The target is the ENTH domain of At2g01920, a putative clathrin assembly protein from Arabidopsis thaliana. Its site is a largely basic surface of helices and loops, engaged here by an antibody Fv.

Target sequence: LITATDEKFTAAVIKATSHNDVSMDIENVQFIYRYIQSNPSSFKPIIRAVSLRVEHTRNWTVALKCLMLLHGLFFSGIMTVDSIGRLPFDLSGFGRRKSRFSRTGRFNIFVRAYFMFLDERSILYYNKNMIR

Starting Fv: VH: QVQLVQSGAEVKKPGASVKVSCKAFGYSFTVYHIHWVRQAPGQGLEWVGWIYPYDGDTKYAQKFQGRVTMTRDTSISTAYMELSRLRSDDTAVYYCARTGYPDDYGGNPVWGQGTMVTVSS VL: DIQMTQSPSSVSASVGDRVTIACRASQDIDDDLNWYQQRPGKAPQLLIYAADDLQSGVPSRFSGSGSGTDFTLTINSLQPEDFATYYCQQDLSNPFTFGGGTKLEIK

Co-folded model of the target and the binder:
């Protein structure tokens, strides 16, 4: 069940991370970031929308764009987002059924590595904040 | 039950326009993309485009660009497809279909019953 | 546009047989491939999405495999109700093109 508020975040995430466009939709990315800055309580619902999208997709472009969206949230100075610890999804096994020598397989390897990097950095930021 | 119900059959002359409706039941209309797919008699399926009812955003197959317009009315949970400058080779059954998840792809588990559009001189 | 080529265009088989239908994309489409079943006079029904995920309510005798450019729909132990036309569809890139169809006829 998706509420009216969740529909807005779902729509913005879909548009920012479209599988059939080459680049992220900058307007939707900026909407998401600015909305969280002005409404910190929206962080968890937005992360939930990203998590649902990334957990549903098998498309490396969508997964990559979702990671890039989170990368910008976590490491661009938006203070409210660096307190979640581990990412609320697991892409360490993303696309392992495909040959690592195919084009798609090589991008799946990159997605897995990028996820591990972001997950470790998110844990690091969380631990740093909890010490304070 | 989740259901899509389409408007009735149409007979049109070449050069006219047709507007097919697709009314949604049993779910939050704005959450899922609606695709339009057509099938000429004895032929295969052909993708026309999709609409995202939340904001009205659309994508059309290049073949239909400039002749198709997809709209929706969220107050009555209805999507529309209008095809203009009709030709005899536009004769087909036109289906609306809904995605299985909130996204523009990933398959369409819910289909309308189809609307036959016949274009004859 | 991505071209989807299905083979064979038709196949005749007996109840209980194993049937395999192939679908080839003109370029790499990842796993973004759907399979539909269409019985005469009816709307299509989704069988498989994301190349190998079985849609809810679809019998387990249906399965999909493949990734990249070469995909296969398999029907194990063919049943009389499986008489239909089968279509693949890519949904990686607009337009979301369908294959030409494979008509399955029961001997």
């Amino acid at each position: 069940l998706i509420t009216a508020t969740d529909e807005k975040f779902t729509a913005a995430v879909i548009k920012a991370t479209s599988h059939n466009d080459v680049s992220m939709d900058i307007e939707n990315v900026q909407f998401i970031y600015r909305y969280i800055q002005s409404n910190p309580s929206s962080f968890k619902p937005i992360i939930r929308a990203v998590s649902l999208r990334v957990e549903h997709t098998r498309n490396w472009t969508v997964a990559l764009k979702c990671l890039m969206l989170l990368h910008g949230l976590f490491f661009s100075g938006i203070m409210t987002v660096d307190s979640i610890g581990r990412l609320p999804f697991d892409l360490s096994g993303f696309g392992r059924r495909k040959s690592r020598f195919s084009r798609t397989g090589r991008f799946n390897i990159f997605v897995r590595a990028y996820f591990m990097f972001l997950d470790e950095r998110s844990i690091l930021y969380y631990n740093k904040n909890m010490i304070r | 039950q989740v259901q899509l119900v389409q408007s009735g059959a149409e007979v049109k002359k070449p050069g006219a326009s047709v507007k097919v409706s697709c009314k949604a039941f049993g779910y939050s209309f704005t959450v899922y993309h609606i695709h339009w797919v057509r099938q000429a008699p004895g032929q295969g399926l052909e993708w026309v485009g999709w609409i995202y009812p939340y904001d009205g955003d659309t994508k059309y197959a290049q073949k239909f660009q400039g002749r198709v317009t997809m709209t929706r009315d969220t107050s009555i949970s209805t999507a529309y497809m209008e095809l203009s400058r009709l030709r005899s080779d536009d004769t087909a059954v036109y289906y609306c279909a809904r995605t299985g998840y909130p996204d523009d792809y990933g398959g369409n588990p819910v289909w309308g019953q189809g609307t036959m559009v016949t274009v004859s001189s | 546009d991505i071209q989807m080529t299905q083979s064979p265009s038709s196949v005749s088989a007996s109840v209980g047989d194993r049937v395999t239908i192939a679908c080839r994309a003109s370029q790499d489409i990842d796993d973004d491939l759907n399979w539909y079943q269409q019985r005469p006079g009816k709307a299509p029904q989704l069988l498989i999405y994301a190349a190998d995920d079985l849609q809810s309510g679809v019998p387990s005798r249906f399965s999909g495999s493949g990734s990249g450019t070469d995909f296969t729909l398999t029907i194990n132990s063919l049943q009389p109700e499986d008489f239909a036309t089968y279509y693949c569809q890519q949904d990686l890139s607009n337009p979301f093109t369908f294959g030409g169809g494979t008509k399955l006829e029961i001997k």

All structures and binding outcomes here are predictions, with no experimental measurements behind them. Binder residues are marked HC (heavy chain) or LC (light chain) and numbered sequentially along each chain; unmarked residues belong to the target.

At the start, the first two HC loops lie along the helix running from E7 to K15, while the third loops of both chains meet around H19 and N20. Binder aspartates pair with K15, R53, R58, R97 and K98.

The first variant, HC T30I, replaces a threonine that hydrogen-bonds to E7. It scores above the start and is carried forward. The isoleucine rests against E7, and HC V31 gains contact with T10, so a closer nonpolar fit along the helix may outweigh the lost bond.

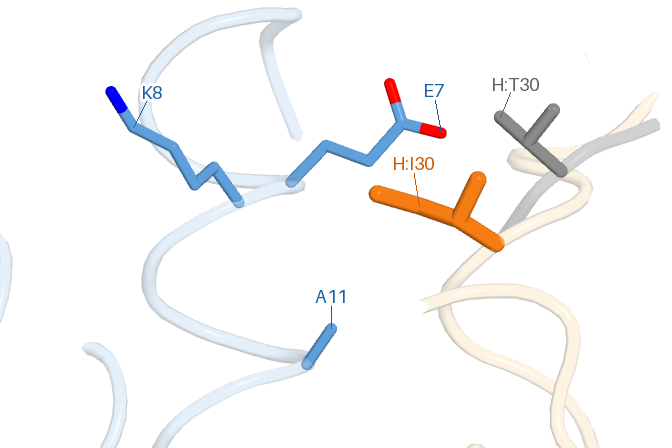
HC T30I beside E7, K8 and A11, with the old side chain gray, the new one orange and target residues blue. In every panel, a dashed line is a polar contact in that particular model; the text goes by what most predictions agree on, which may be fewer bonds.

HC V31Y/Y52F changes a valine touching E7, T10 and A11, and a tyrosine that bonds to the A11 backbone and lies against I14 and K15. Predicted binding is greatly reduced, and the pair is dropped. HC Y31 reaches I14 in place of A11, while HC F52 loses the backbone bond. The extra bulk or the missing hydroxyl could be responsible; this variant cannot separate them.

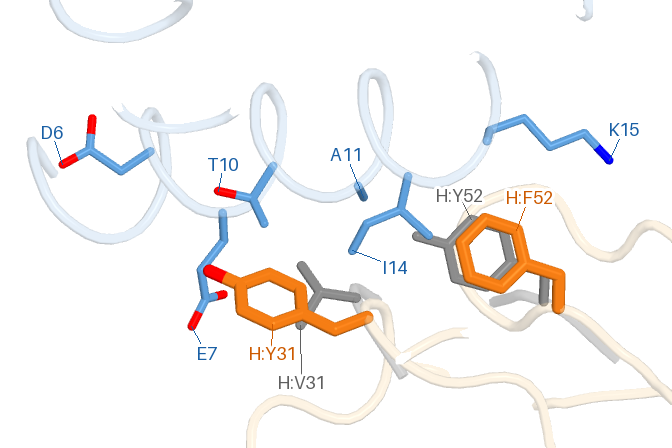
HC V31Y/Y52F with E7, T10, A11, I14 and K15.

HC S28Y enlarges a serine that sits against E7. Predicted binding is essentially unchanged, so serine stays. The ring spreads over I2, T3, A4 and E7 and bonds to the A4 backbone, but contacts lost by HC V31, HC Y52 and HC Y101 may cancel the gain.

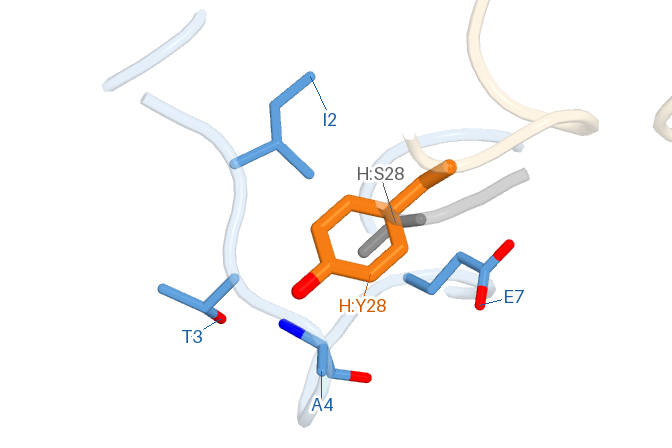
HC S28Y with I2, T3, A4 and E7.

HC V31Y alone replaces the valine facing E7, T10 and A11. It scores far below the best design so far and is discarded. The model cannot place this variant reliably. The change is enough to cause a large loss by itself, probably because an aromatic ring fits poorly so close to the helix.

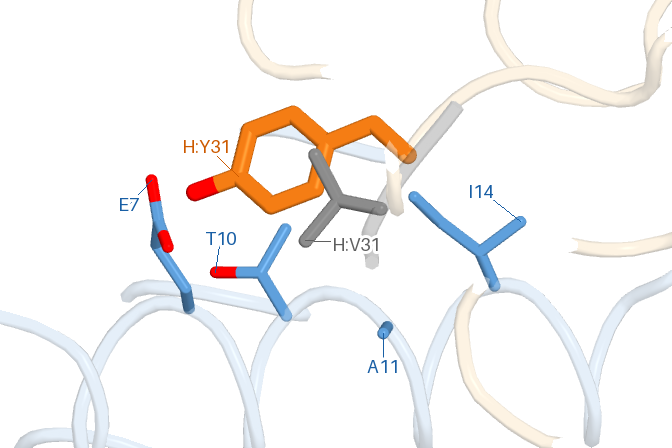
HC V31Y with E7, T10, A11 and I14.

LC D30Q swaps an aspartate hydrogen-bonded to T104 for a longer, neutral amide. It is predicted to weaken binding and is not kept. The glutamine bonds to W60, but HC D103 loses its salt bridge to R53 and HC Y101 leaves H56. Those distant losses may outweigh the local gain.

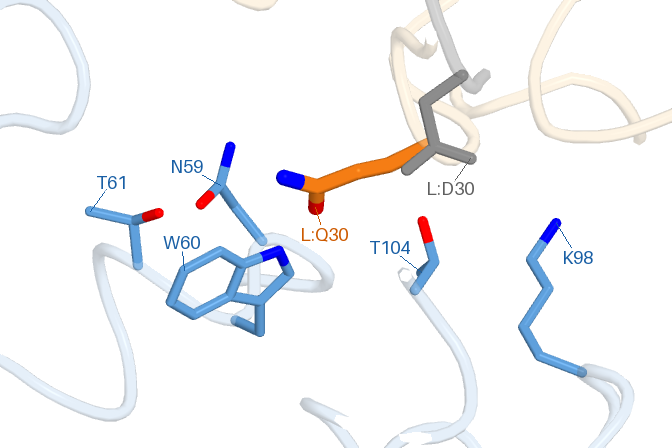
LC D30Q with N59, W60, T61, K98 and T104.

LC L92N/F96Y alters two residues that only graze H19 and N20. It comes out slightly ahead in the prediction and becomes the best design so far. LC N92 remains marginal, whereas LC Y96 hydrogen-bonds to both target residues and LC N94 gains a bond to N20. The added hydroxyl plausibly suits this polar loop, though neither change is tested alone.

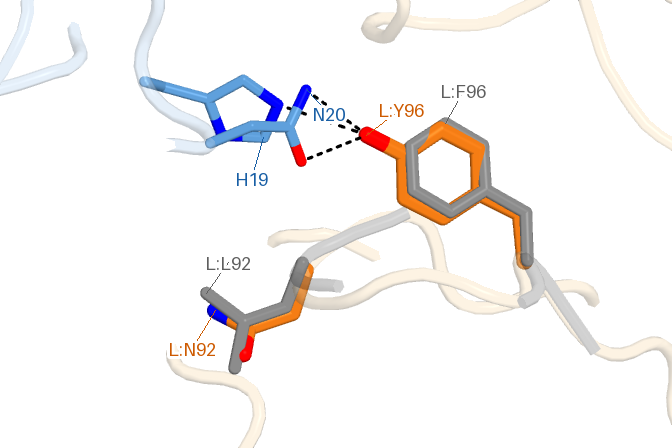
LC L92N/F96Y beside H19 and N20.

HC Y101N removes a ring that leans on H56. This is expected to reduce affinity, and tyrosine is retained. Asparagine still touches H56, but presumably offers the histidine less surface.

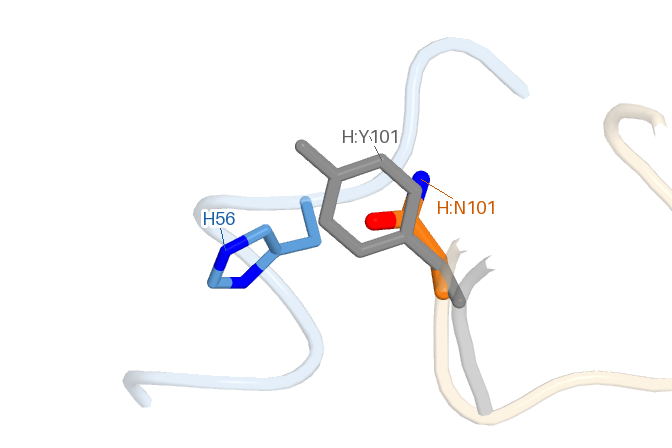
HC Y101N beside H56.

HC Y52F/Y101N combines that change at H56 with removal of the hydroxyl bonded to the A11 backbone. It scores about level with the best design so far and is not adopted. HC F52 keeps its contacts with A11, I14 and K15, suggesting that the ring matters more than the hydroxyl. The contacts do not explain why the cost of HC Y101N disappears.

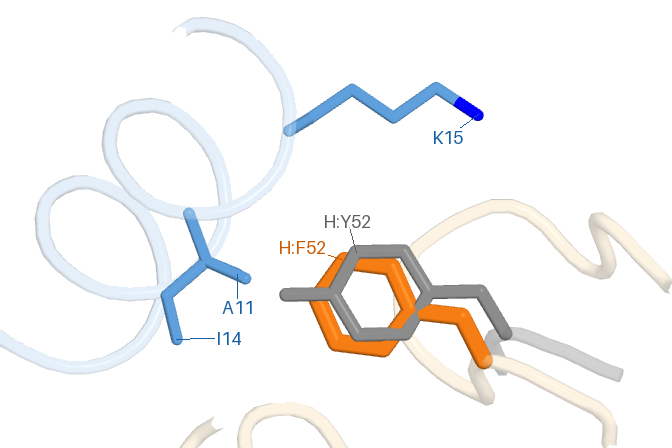
HC Y52F with A11, I14 and K15.

HC S28H/Y54W replaces a serine bonded to E7 and a tyrosine that touches A11 and A12 and bonds to N28. The prediction hardly moves, and neither change is kept. The histidine keeps a bond to E7 and reaches I2, T3 and A4, while the tryptophan covers K8 and A11. Losses elsewhere, including the LC Y96 bond to H19, may offset the added surface.

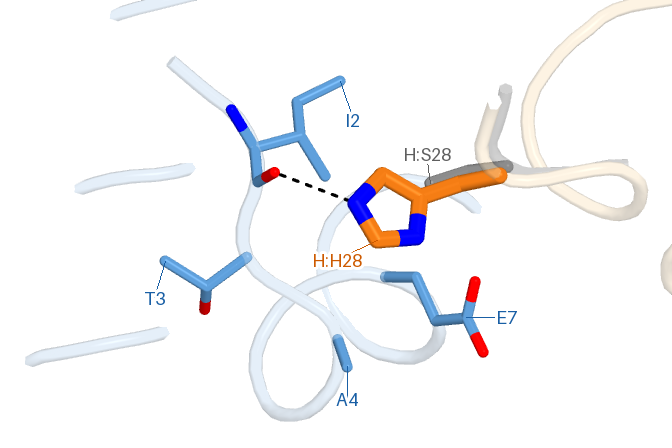
HC S28H with I2, T3, A4 and E7.

LC D30Q is now made with LC L92N/F96Y in place, where the aspartate pairs with K98 and bonds to T104. Predicted binding is improved, and the change is carried forward. The glutamine lies against N59 and W60 and bonds to T61 and the W60 backbone, while LC D28 takes over T104. This time the contacts at R53 and H56 survive, which may explain why the same change fares differently in this background.

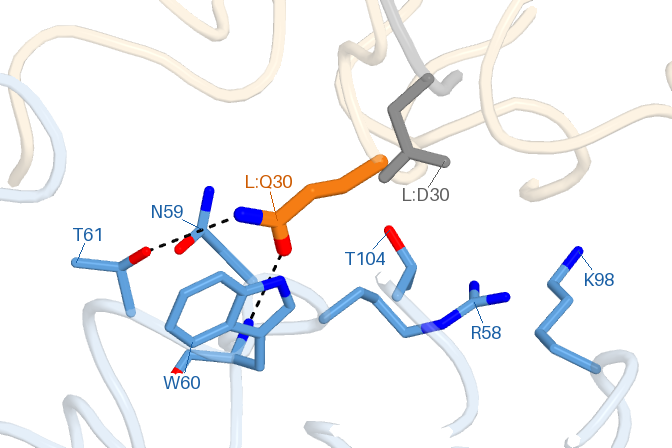
LC D30Q with R58, N59, W60, T61, K98 and T104.

LC A50W/N92H changes an alanine just brushing R58 and an asparagine whose backbone bonds to H19. The variant comes out behind in the prediction and is set aside. The tryptophan covers H56, T57 and R58, and the histidine preserves the backbone bond. However, LC Q30 loses T61 and LC D52 loses K98. The large ring may disturb its neighbours, although either change could be at fault.

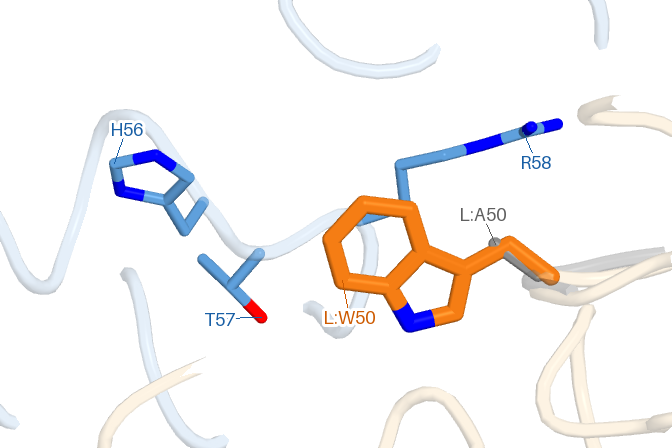
LC A50W with H56, T57 and R58.

LC Q30D/Y96F restores two starting residues, replacing the glutamine at N59, W60 and T61 and the tyrosine bonded to N20. Predicted binding is reduced, so both reversions are rejected. LC D30 bonds to W60 and T104, LC F96 scarcely reaches N20, and the Fv shifts, costing HC D104 and HC Y105 their contacts. The glutamine and tyrosine may together help hold its orientation.

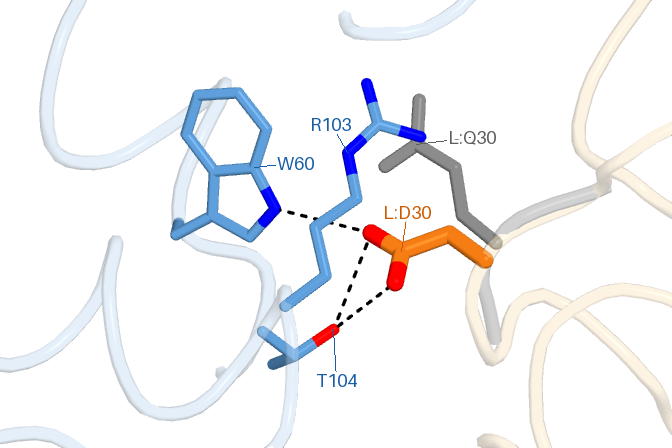
LC Q30D with W60, R103 and T104, the old binder laid onto the new pose.

HC Y101N is next made in the design carrying LC Q30, where the tyrosine touches H56 and also bonds to the L52 backbone. It scores below the best design so far and is dropped. Asparagine keeps H56 but loses L52, probably because it is too short to reach both.

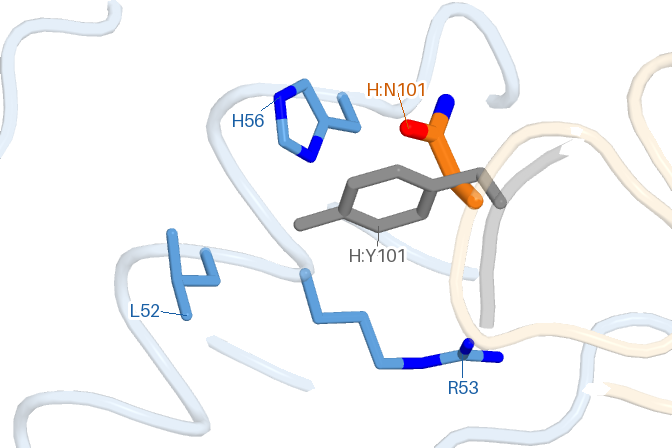
HC Y101N with L52, R53 and H56.

HC Y101S/LC Q30D replaces that same tyrosine at L52 and H56, along with the glutamine at N59, W60 and T61. The pair is predicted to weaken binding and is not kept. Serine finds no lasting partner, aspartate turns to K98 and T104, and the Fv moves. Both losses may contribute, but their shares are unresolved.

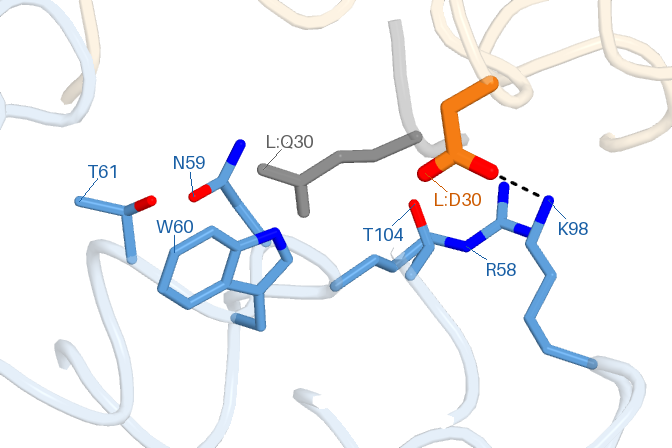
LC Q30D with R58, N59, W60, T61, K98 and T104.

The best design overall carries HC T30I and LC D30Q/L92N/F96Y. It scores far above the start, and its interface is predicted with moderate confidence.

Final Fv: VH: QVQLVQSGAEVKKPGASVKVSCKAFGYSFIVYHIHWVRQAPGQGLEWVGWIYPYDGDTKYAQKFQGRVTMTRDTSISTAYMELSRLRSDDTAVYYCARTGYPDDYGGNPVWGQGTMVTVSS VL: DIQMTQSPSSVSASVGDRVTIACRASQDIQDDLNWYQQRPGKAPQLLIYAADDLQSGVPSRFSGSGSGTDFTLTINSLQPEDFATYYCQQDNSNPYTFGGGTKLEIK

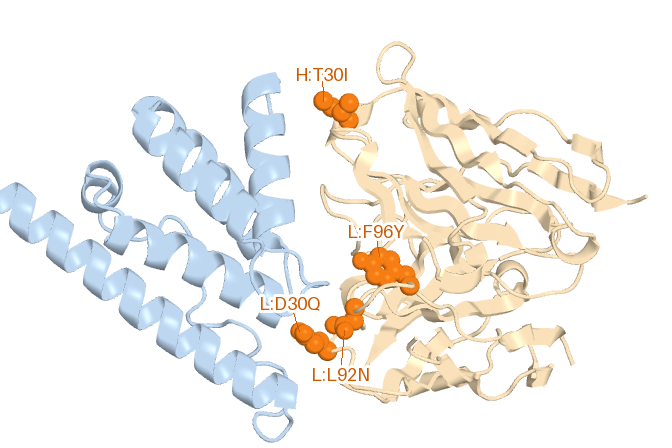
The final complex, with the target pale blue, the binder pale orange and side chains that differ from the start as orange spheres.

Against this target, the predictions favor compact nonpolar side chains beside E7, as in HC I30 and HC V31, and aromatic rings at HC 52 and HC 54 over A11. They generally prefer tyrosine at HC 101, reaching H56 and the L52 backbone. On the light chain they favor neutral hydrogen-bonding groups in combination: LC N92 and LC Y96 at H19 and N20, and, with those present, LC Q30 at W60 and T61.

The modelled salt bridges run from HC D55 and HC D57 to K15, from HC D103 to R53, and from LC D31, LC D52 and LC D53 to the patch formed by R58 and K98. Acidic residues look well suited there, though no variant tests them.

The predictions argue most strongly against tyrosine at HC 31, and also against shrinking HC Y101. Variants with larger rings at HC 28, HC 54 or LC 50 bring no predicted gain, making new contacts while giving up existing ones.